The target is a ribbon-helix-helix domain-containing protein from Alphaproteobacteria.

Target sequence: MVKVIKRSLKIAGHSTSISLEEPFWRLLRLAAERQGLGIAALVESIDRTRQGSNLSSAVRVHLLEWMMAEGAIILPDED

Starting nanobody (VHH), numbered sequentially along the chain: EVQLVESGGGVVQPGGSLRLSCAASGFTISNYRMSWVRQAPGKGPEWVSSITALVGKTLYADSVKGRFTISRDNSKNTLYLQMNSLRPEDTALYYCARDIFVPGKFLPLVSSQGTLVTVSS

This is the structural model for those sequences.
């Protein structure tokens, strides 16, 4: 059973909570590190560009897309 | 303190070769996605090539595939672009960048000033 961990971050002057499973917290820390960003700054960037999804979901999607853009995983094209 | 300094530009005839270098200070180059970008006179920036942070995958614009090779030397903390079979349309200011991932966008946080490459007879 994968534990969900809730943490509060200060985003644009407000405390915002996100809930991520432990592997996603590890991946978020890595993504922030490899881009030279603080975790809050990376999450703020994701928050600015999400379209109506909740923030935790947007973070998980962003991490998947980052891994694909890095060439670390490959999703085959549909069709 | 974070700096990128490029070199190796110049004038070369069509079909010639040049190797650009980009020395990094203040960070370890192999930990970041690094890119080459060019800007031709009167045009906007054009992405040329990248090497990714996690696995070191090399990526190229269609216009340079098979002619240009991106690489890095971790012991010298230096990024390279080997440019072969140069054409007049490769004439541009070339610069290197450390970029971040934003889907659908190229957003360099740190870039060099640029070195001019001129390809003409």
């Amino acid at each position: 059973m994968v534990k969900v961990i809730k943490r509060s971050l200060k985003i644009a002057g407000h405390s915002t909570s996100i809930s991520l499973e432990e592997p996603f917290w590890r991946l978020l820390r890595l993504a922030a590190e490899r881009q030279g960003l603080g975790i809050a700054a990376l999450v703020e960037s994701i928050d600015r560009t999400r379209q109506g999804s909740n923030l935790s979901s947007a973070v998980r999607v962003h991490l998947l897309e980052w891994m694909m853009a890095e060439g670390a995983i490959i999703l085959p094209d549909e069709d | 303190e974070v700096q990128l300094v490029e070199s190796g530009g110049g004038v070369v005839q069509p079909g010639g070769s040049l190797r650009l270098s980009c020395a990094a200070s203040g960070f370890t180059i192999s930990n970041y996605r690094m890119s080459w970008v060019r800007q031709a006179p009167g045009k906007g920036p054009e992405w040329v090539s990248s090497i990714t942070a996690l696995v070191g995958k090399t990526l190229y614009a269609d216009s340079v595939k098979g002619r240009f090779t991106i690489s890095r030397d971790n012991s010298k903390n230096t990024l390279y672009l080997q440019m072969n079979s140069l054409r007049p349309e490769d004439t541009a200011l070339y610069y290197c960048a450390r970029d971040i991932f934003v889907p659908g966008k190229f957003l360099p946080l740190v870039s060099s000033q640029g070195t001019l490459v001129t390809v003409s007879s």

Every structure and binding outcome here is a computed prediction, with no experimental measurement behind it.

The first mutant is Y32H/R33V. Binder Tyr32 rests against target Arg34 and Gln35, while binder Arg33 forms a salt bridge with target Glu70 and a hydrogen bond to the Ala69 backbone. The predicted effect is strongly negative. The model cannot place the mutant reliably, and the cost cannot be divided between the two substitutions. The starting design remains the running best.

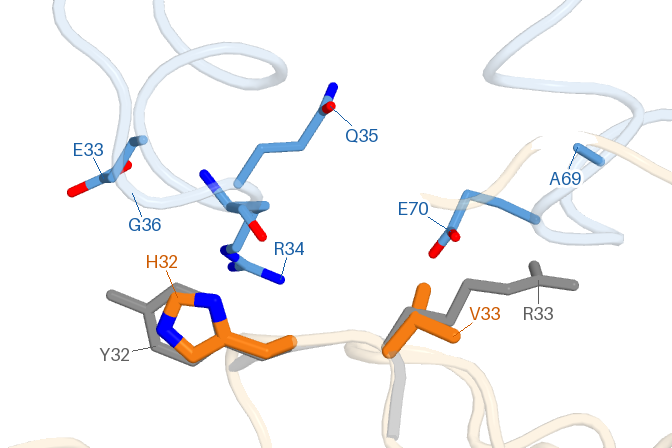
Y32H/R33V overlaid on the earlier pose, with old side chains in gray, new ones in orange, and target residues including Arg34, Gln35, Ala69 and Glu70 in blue. The close-ups each come from a single predicted structure, whose polar contacts are dashed; only those that persist from model to model count as bonds in the text.

Y32P/T52S changes the same tyrosine along with binder Thr52, which lies against target Glu70 and hydrogen-bonds to its backbone. The pair is predicted to weaken binding greatly, and no dependable complex emerges. Proline may distort the loop and serine lacks threonine's methyl group, so either could contribute.

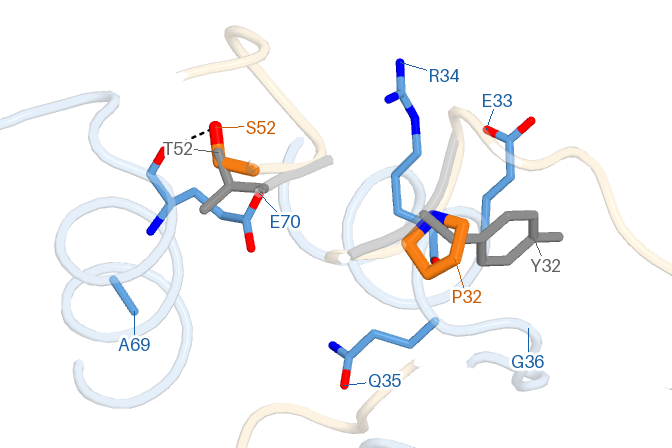
Y32P/T52S near target Arg34, Gln35 and Glu70.

I100T replaces a binder isoleucine that leans on target Gln35. It is computed to be highly unfavorable, with an uncertain binding geometry. A smaller, more polar side chain probably covers the glutamine less well.

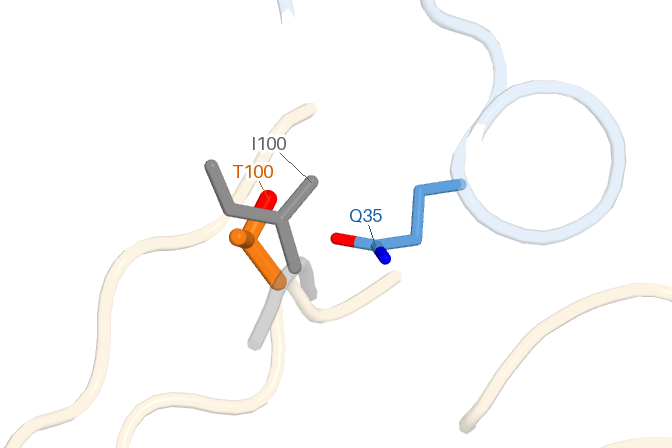
I100T superimposed on the earlier pose beside target Gln35.

Next is F101Q. Binder Phe101 sits among target His62, Glu65, Trp66 and Ala69, and its backbone hydrogen-bonds to Gln35. The predicted effect is large and negative, and the complex is poorly defined. Glutamine could still make the backbone bond, so the likely loss is the aromatic ring's fit against the target helix.

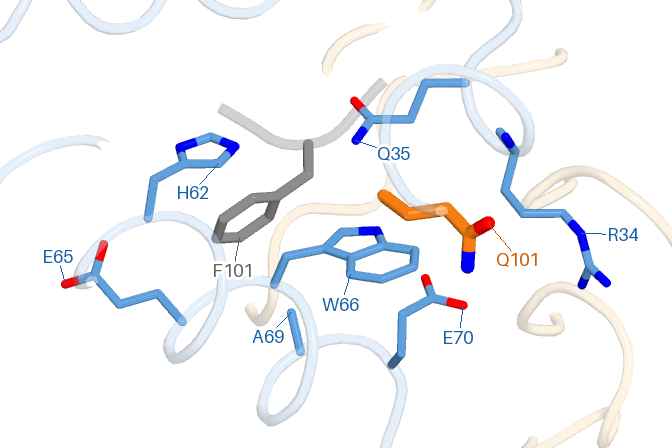
F101Q on the earlier pose, with target Gln35, His62, Glu65, Trp66 and Ala69.

N31Y enlarges binder Asn31, which only grazes target Arg34. The substitution is predicted to weaken binding. No trustworthy pose is available to show why, though a bulky ring may be hard to accommodate at this edge.

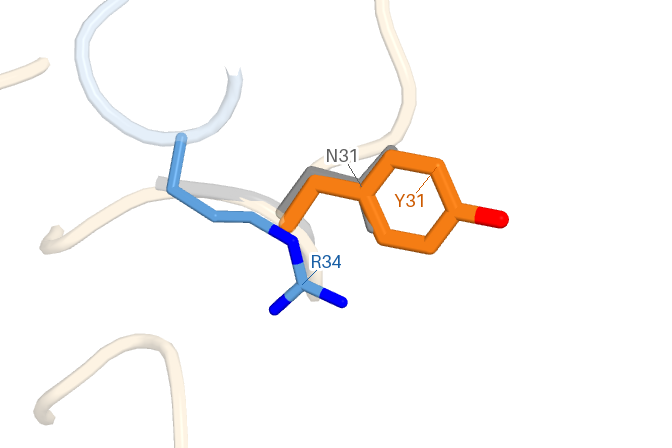
N31Y next to target Arg34.

R33D reverses the charge of the binder arginine that engages target Ala69 and Glu70. It is computed to be very unfavorable, leaving the docking unresolved. Repulsion between the new aspartate and target Glu70 is a plausible cause.

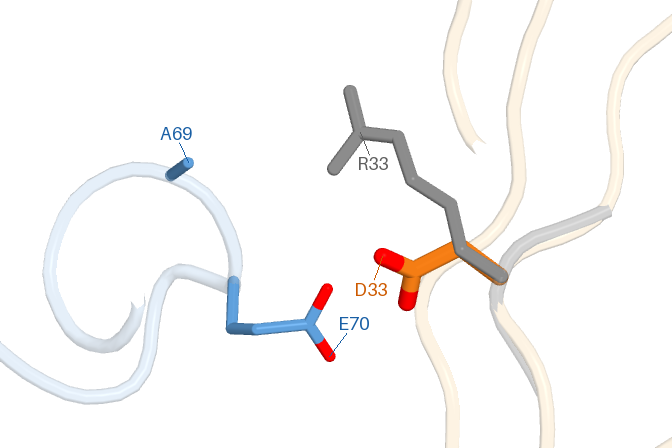
R33D laid over the earlier pose near target Ala69 and Glu70.

T52K puts a long, charged side chain where binder Thr52 meets the backbone of target Glu70. The predicted effect is sharply negative, with no settled pose. Although lysine complements glutamate in charge, it probably cannot reproduce threonine's close fit and short-range hydrogen bond.

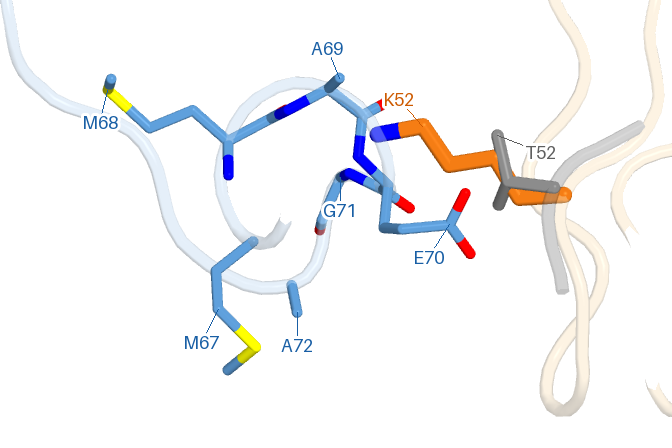
T52K on the earlier pose, alongside target Met67 through Ala72.

A53Y/I100N alters binder Ala53, whose backbone hydrogen-bonds to target Glu70, and the isoleucine beside target Gln35. Together they are predicted to weaken binding severely, and the mutant finds no reliable placement. Crowding at binder position 53 and lost nonpolar contact at 100 are both possible.

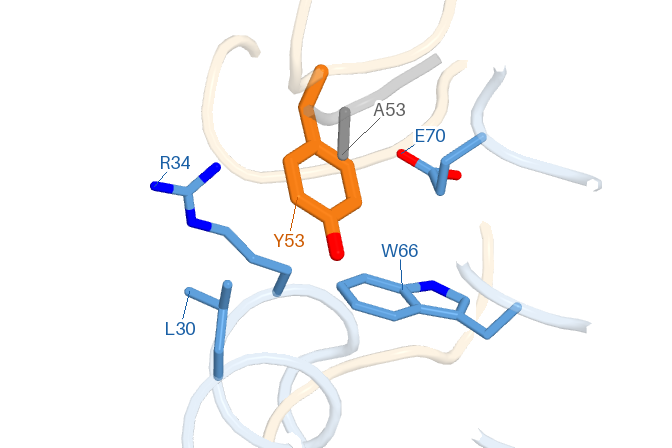
A53Y overlaid on the earlier pose among target Leu30, Arg34, Trp66 and Glu70.

N31D/I100D introduces two acids, where the binder brushes target Arg34 and where it covers target Gln35. The combination is computed to be strongly unfavorable, without a dependable structure. The threonine result makes a polar residue at binder position 100 suspect, though this pair does not isolate it.

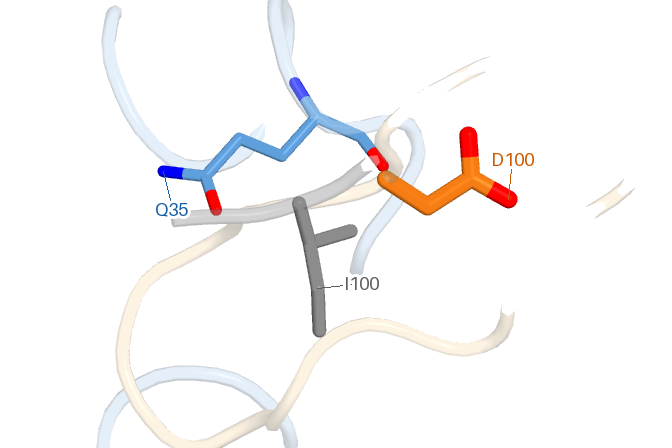
I100D set on the earlier pose by target Gln35.

L54I/V55F changes two nonpolar neighbors. Binder Leu54 nestles against target Arg34, Trp66 and Glu70, with a backbone hydrogen bond to the last, and binder Val55 touches target Gly71 and Ala72. The predicted effect is negative and the pose uncertain. Both replacements are still hydrophobic, which suggests that shape or size matters at one or both positions.

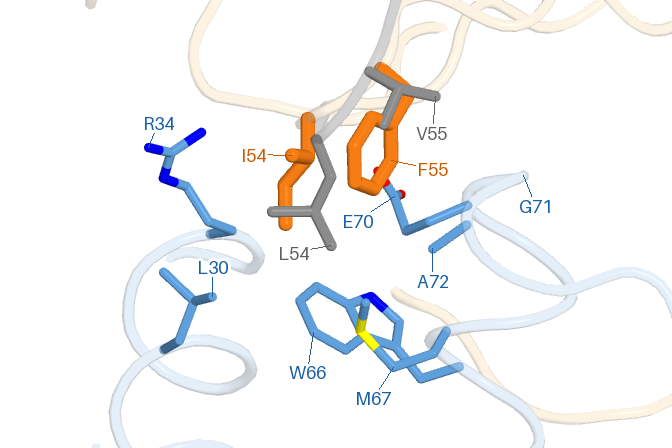
L54I/V55F with target Arg34, Trp66, Glu70, Gly71 and Ala72.

L109A, again made on the starting design, trims a binder leucine in marginal contact with target Gln35 and Leu37. It is predicted to strengthen binding and becomes the running best. Ala109 has no persistent contact, but binder Pro103 now meets target Thr49 and His62, and binder Phe106 reaches target Trp66. Removing bulk may let the binder's long third loop settle differently against the target.

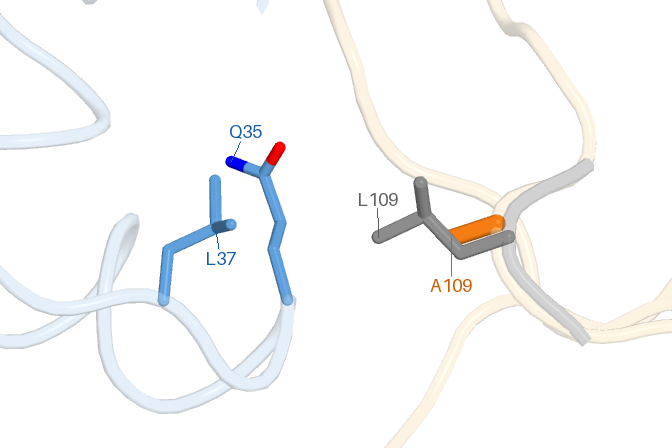
L109A beside target Gln35 and Leu37.

On that background, Y32F/P103G removes the hydroxyl from the binder ring facing target Arg34 and Gln35, and replaces the proline touching target Thr49 and His62. The predicted effect is positive, so both substitutions are carried forward. Binder Phe32 keeps the tyrosine's partners and adds target Gly36, while binder Gly103 makes no lasting contact. Elsewhere in the binder, Phe106 gains target Glu70, Val55 loses target Gly71, and Ile100 loses a contact with target Leu37. A closer ring fit or a more flexible loop could explain the gain, but neither is tested alone.

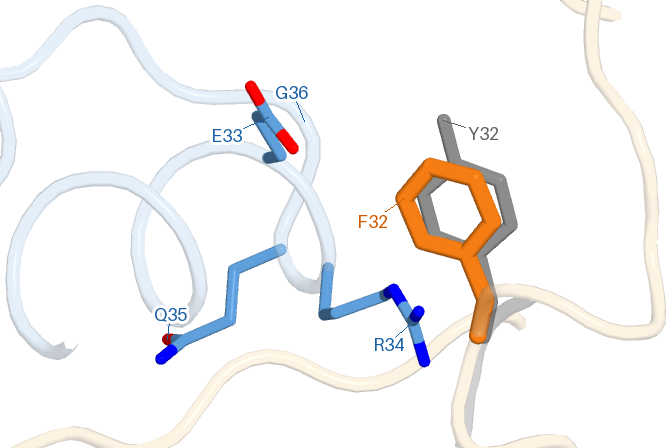
Y32F against target Glu33, Arg34, Gln35 and Gly36.

N31D now appears by itself, at the binder asparagine that skims target Arg34. The predicted effect is about neutral, and the substitution is not kept. Aspartate also makes only glancing contact, with no salt bridge. This points toward I100D as the costly half of the earlier pair, although the background differs.

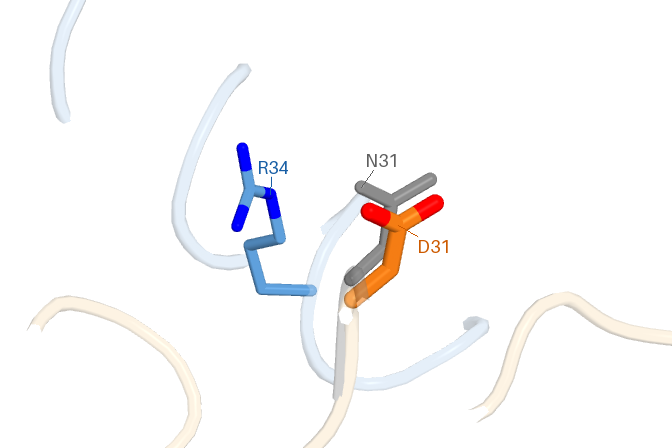
N31D near target Arg34.

V102Q lengthens a binder residue that scarcely reaches target Ser45. Predicted binding is essentially unchanged, and the running best stands. Gln102 hydrogen-bonds to that serine, and binder Ile100 regains target Leu37. The new bond may merely repay the cost of taking polar groups out of water.

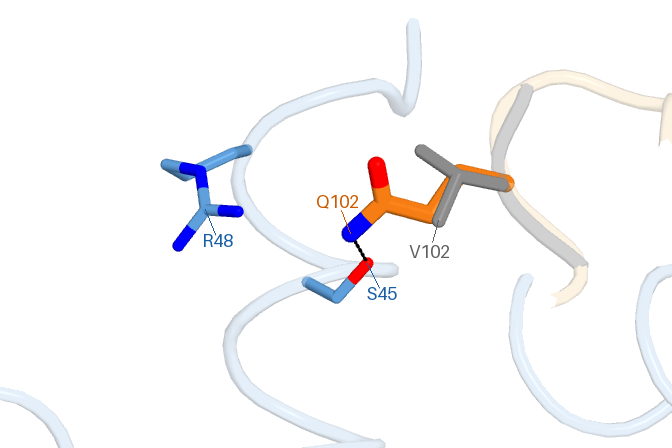
V102Q with target Ser45 and Arg48.

I100T/F106I revisits the binder isoleucine on target Gln35 and changes binder Phe106, which spans target Trp66, Ala69 and Glu70. The mutant is computed to be unfavorable. Thr100 hydrogen-bonds to the glutamine, while Ile106 retains only a faint touch on target Ala69. Lost packing at either position probably outweighs the added bond.

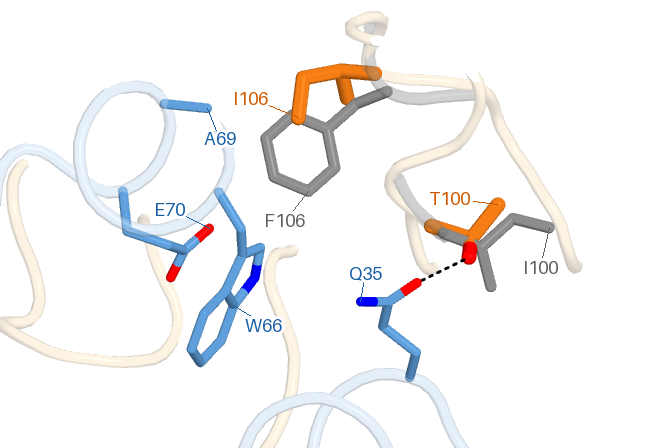
I100T/F106I facing target Gln35, Trp66, Ala69 and Glu70.

A53Y is tried alone, where the backbone of binder Ala53 now hydrogen-bonds to both target Arg34 and Glu70. It is predicted to weaken binding greatly. Yet Tyr53 lies against target Arg34, hydrogen-bonds to it and keeps the Glu70 bond. Binder Asn31 also bonds to that arginine, and binder Val55 recovers target Gly71. These contacts do not explain the loss, though fitting the large ring may impose strain.

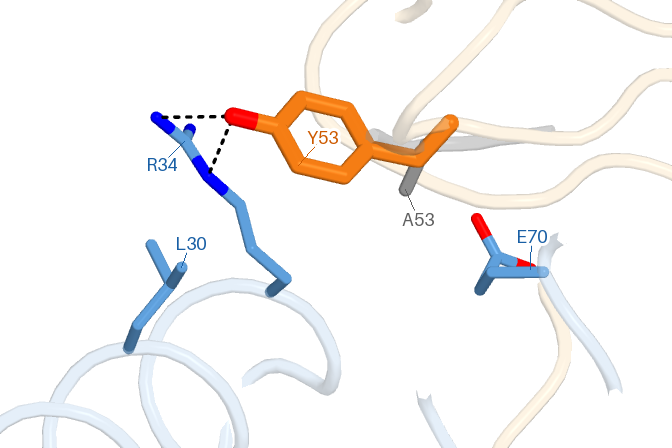
A53Y among target Leu30, Arg34 and Glu70.

A53L/F101H enlarges the same alanine and swaps the binder ring that covers target His62, Glu65, Trp66 and Ala69. The predicted effect is strongly negative, with no credible pose. Extra bulk at binder position 53 and polarity at 101 have each been costly alone, so both may contribute.

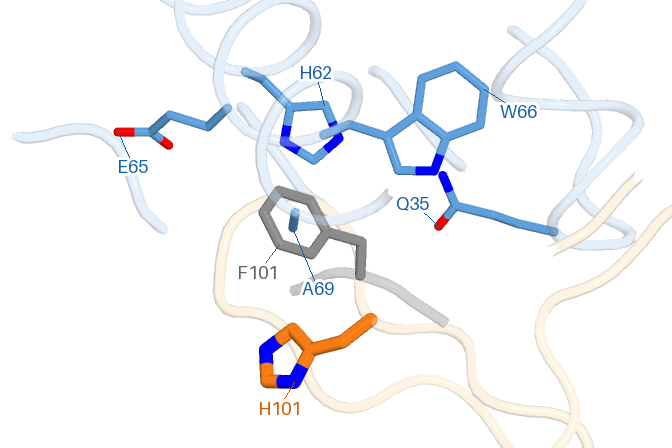
F101H placed on the earlier pose with target Gln35, His62, Glu65, Trp66 and Ala69.

R33H replaces the binder arginine that makes a salt bridge with target Glu70 and bonds to the Ala69 backbone. It is computed to be favorable and joins the running best. His33 gives up both interactions and only brushes the glutamate. Binder Val55 regains target Gly71, and binder Ala53 loses its backbone bond to target Arg34. The contacts offer no clear explanation. Perhaps a compact, mostly neutral residue is easier to accommodate than arginine while avoiding the repulsion expected of aspartate.

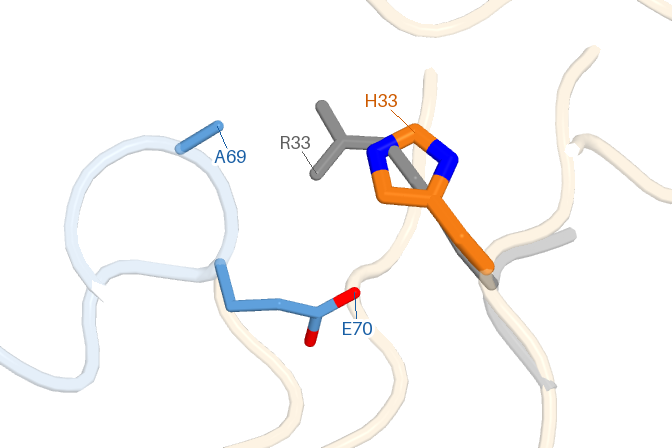
R33H beside target Ala69 and Glu70.

The best design overall is Y32F/R33H/P103G/L109A. Its interface is modelled with confidence, and the substitutions together are predicted to strengthen binding greatly over the start.

Final sequence: EVQLVESGGGVVQPGGSLRLSCAASGFTISNFHMSWVRQAPGKGPEWVSSITALVGKTLYADSVKGRFTISRDNSKNTLYLQMNSLRPEDTALYYCARDIFVGGKFLPAVSSQGTLVTVSS

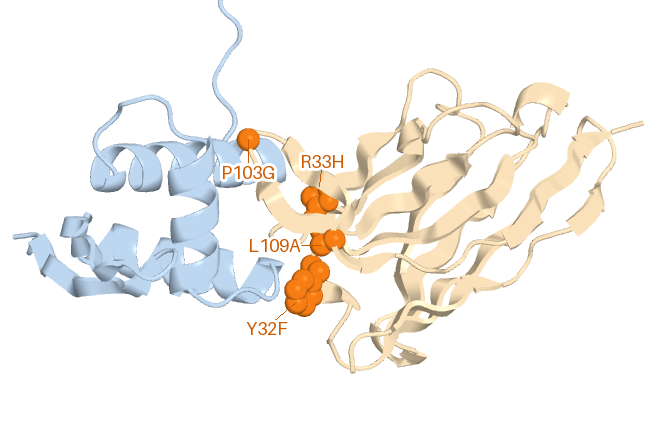
The whole final complex, with the target pale blue, the binder pale orange and the side chains that differ from the start as orange spheres.

For this target, the predictions favor aromatic and aliphatic packing supported by backbone hydrogen bonds. Binder Phe101 and Phe106 cover the target helix around Trp66 and Ala69, and Phe101 also bonds through its backbone to target Gln35. Binder Phe32 lies across target Arg34, Gln35 and Gly36, with Asn31 against the arginine and nonpolar Ile100 against the glutamine. Around target Glu70, the favored binder residues are a short hydrogen-bonding Thr52, a small Ala53, a Leu54 that also reaches target Arg34, Trp66 and Met67, and a compact Val55 on target Gly71 and Ala72.

The predictions also favor alanine at binder position 109 and histidine at 33, where the salt bridge is dispensable. They disfavor an acid at 33, lysine at 52, tyrosine at 31 or 53, and polar replacements at 100 or 101. An added hydrogen bond does not by itself improve predicted binding, so preserving the fit of these side chains appears to matter more than adding contacts.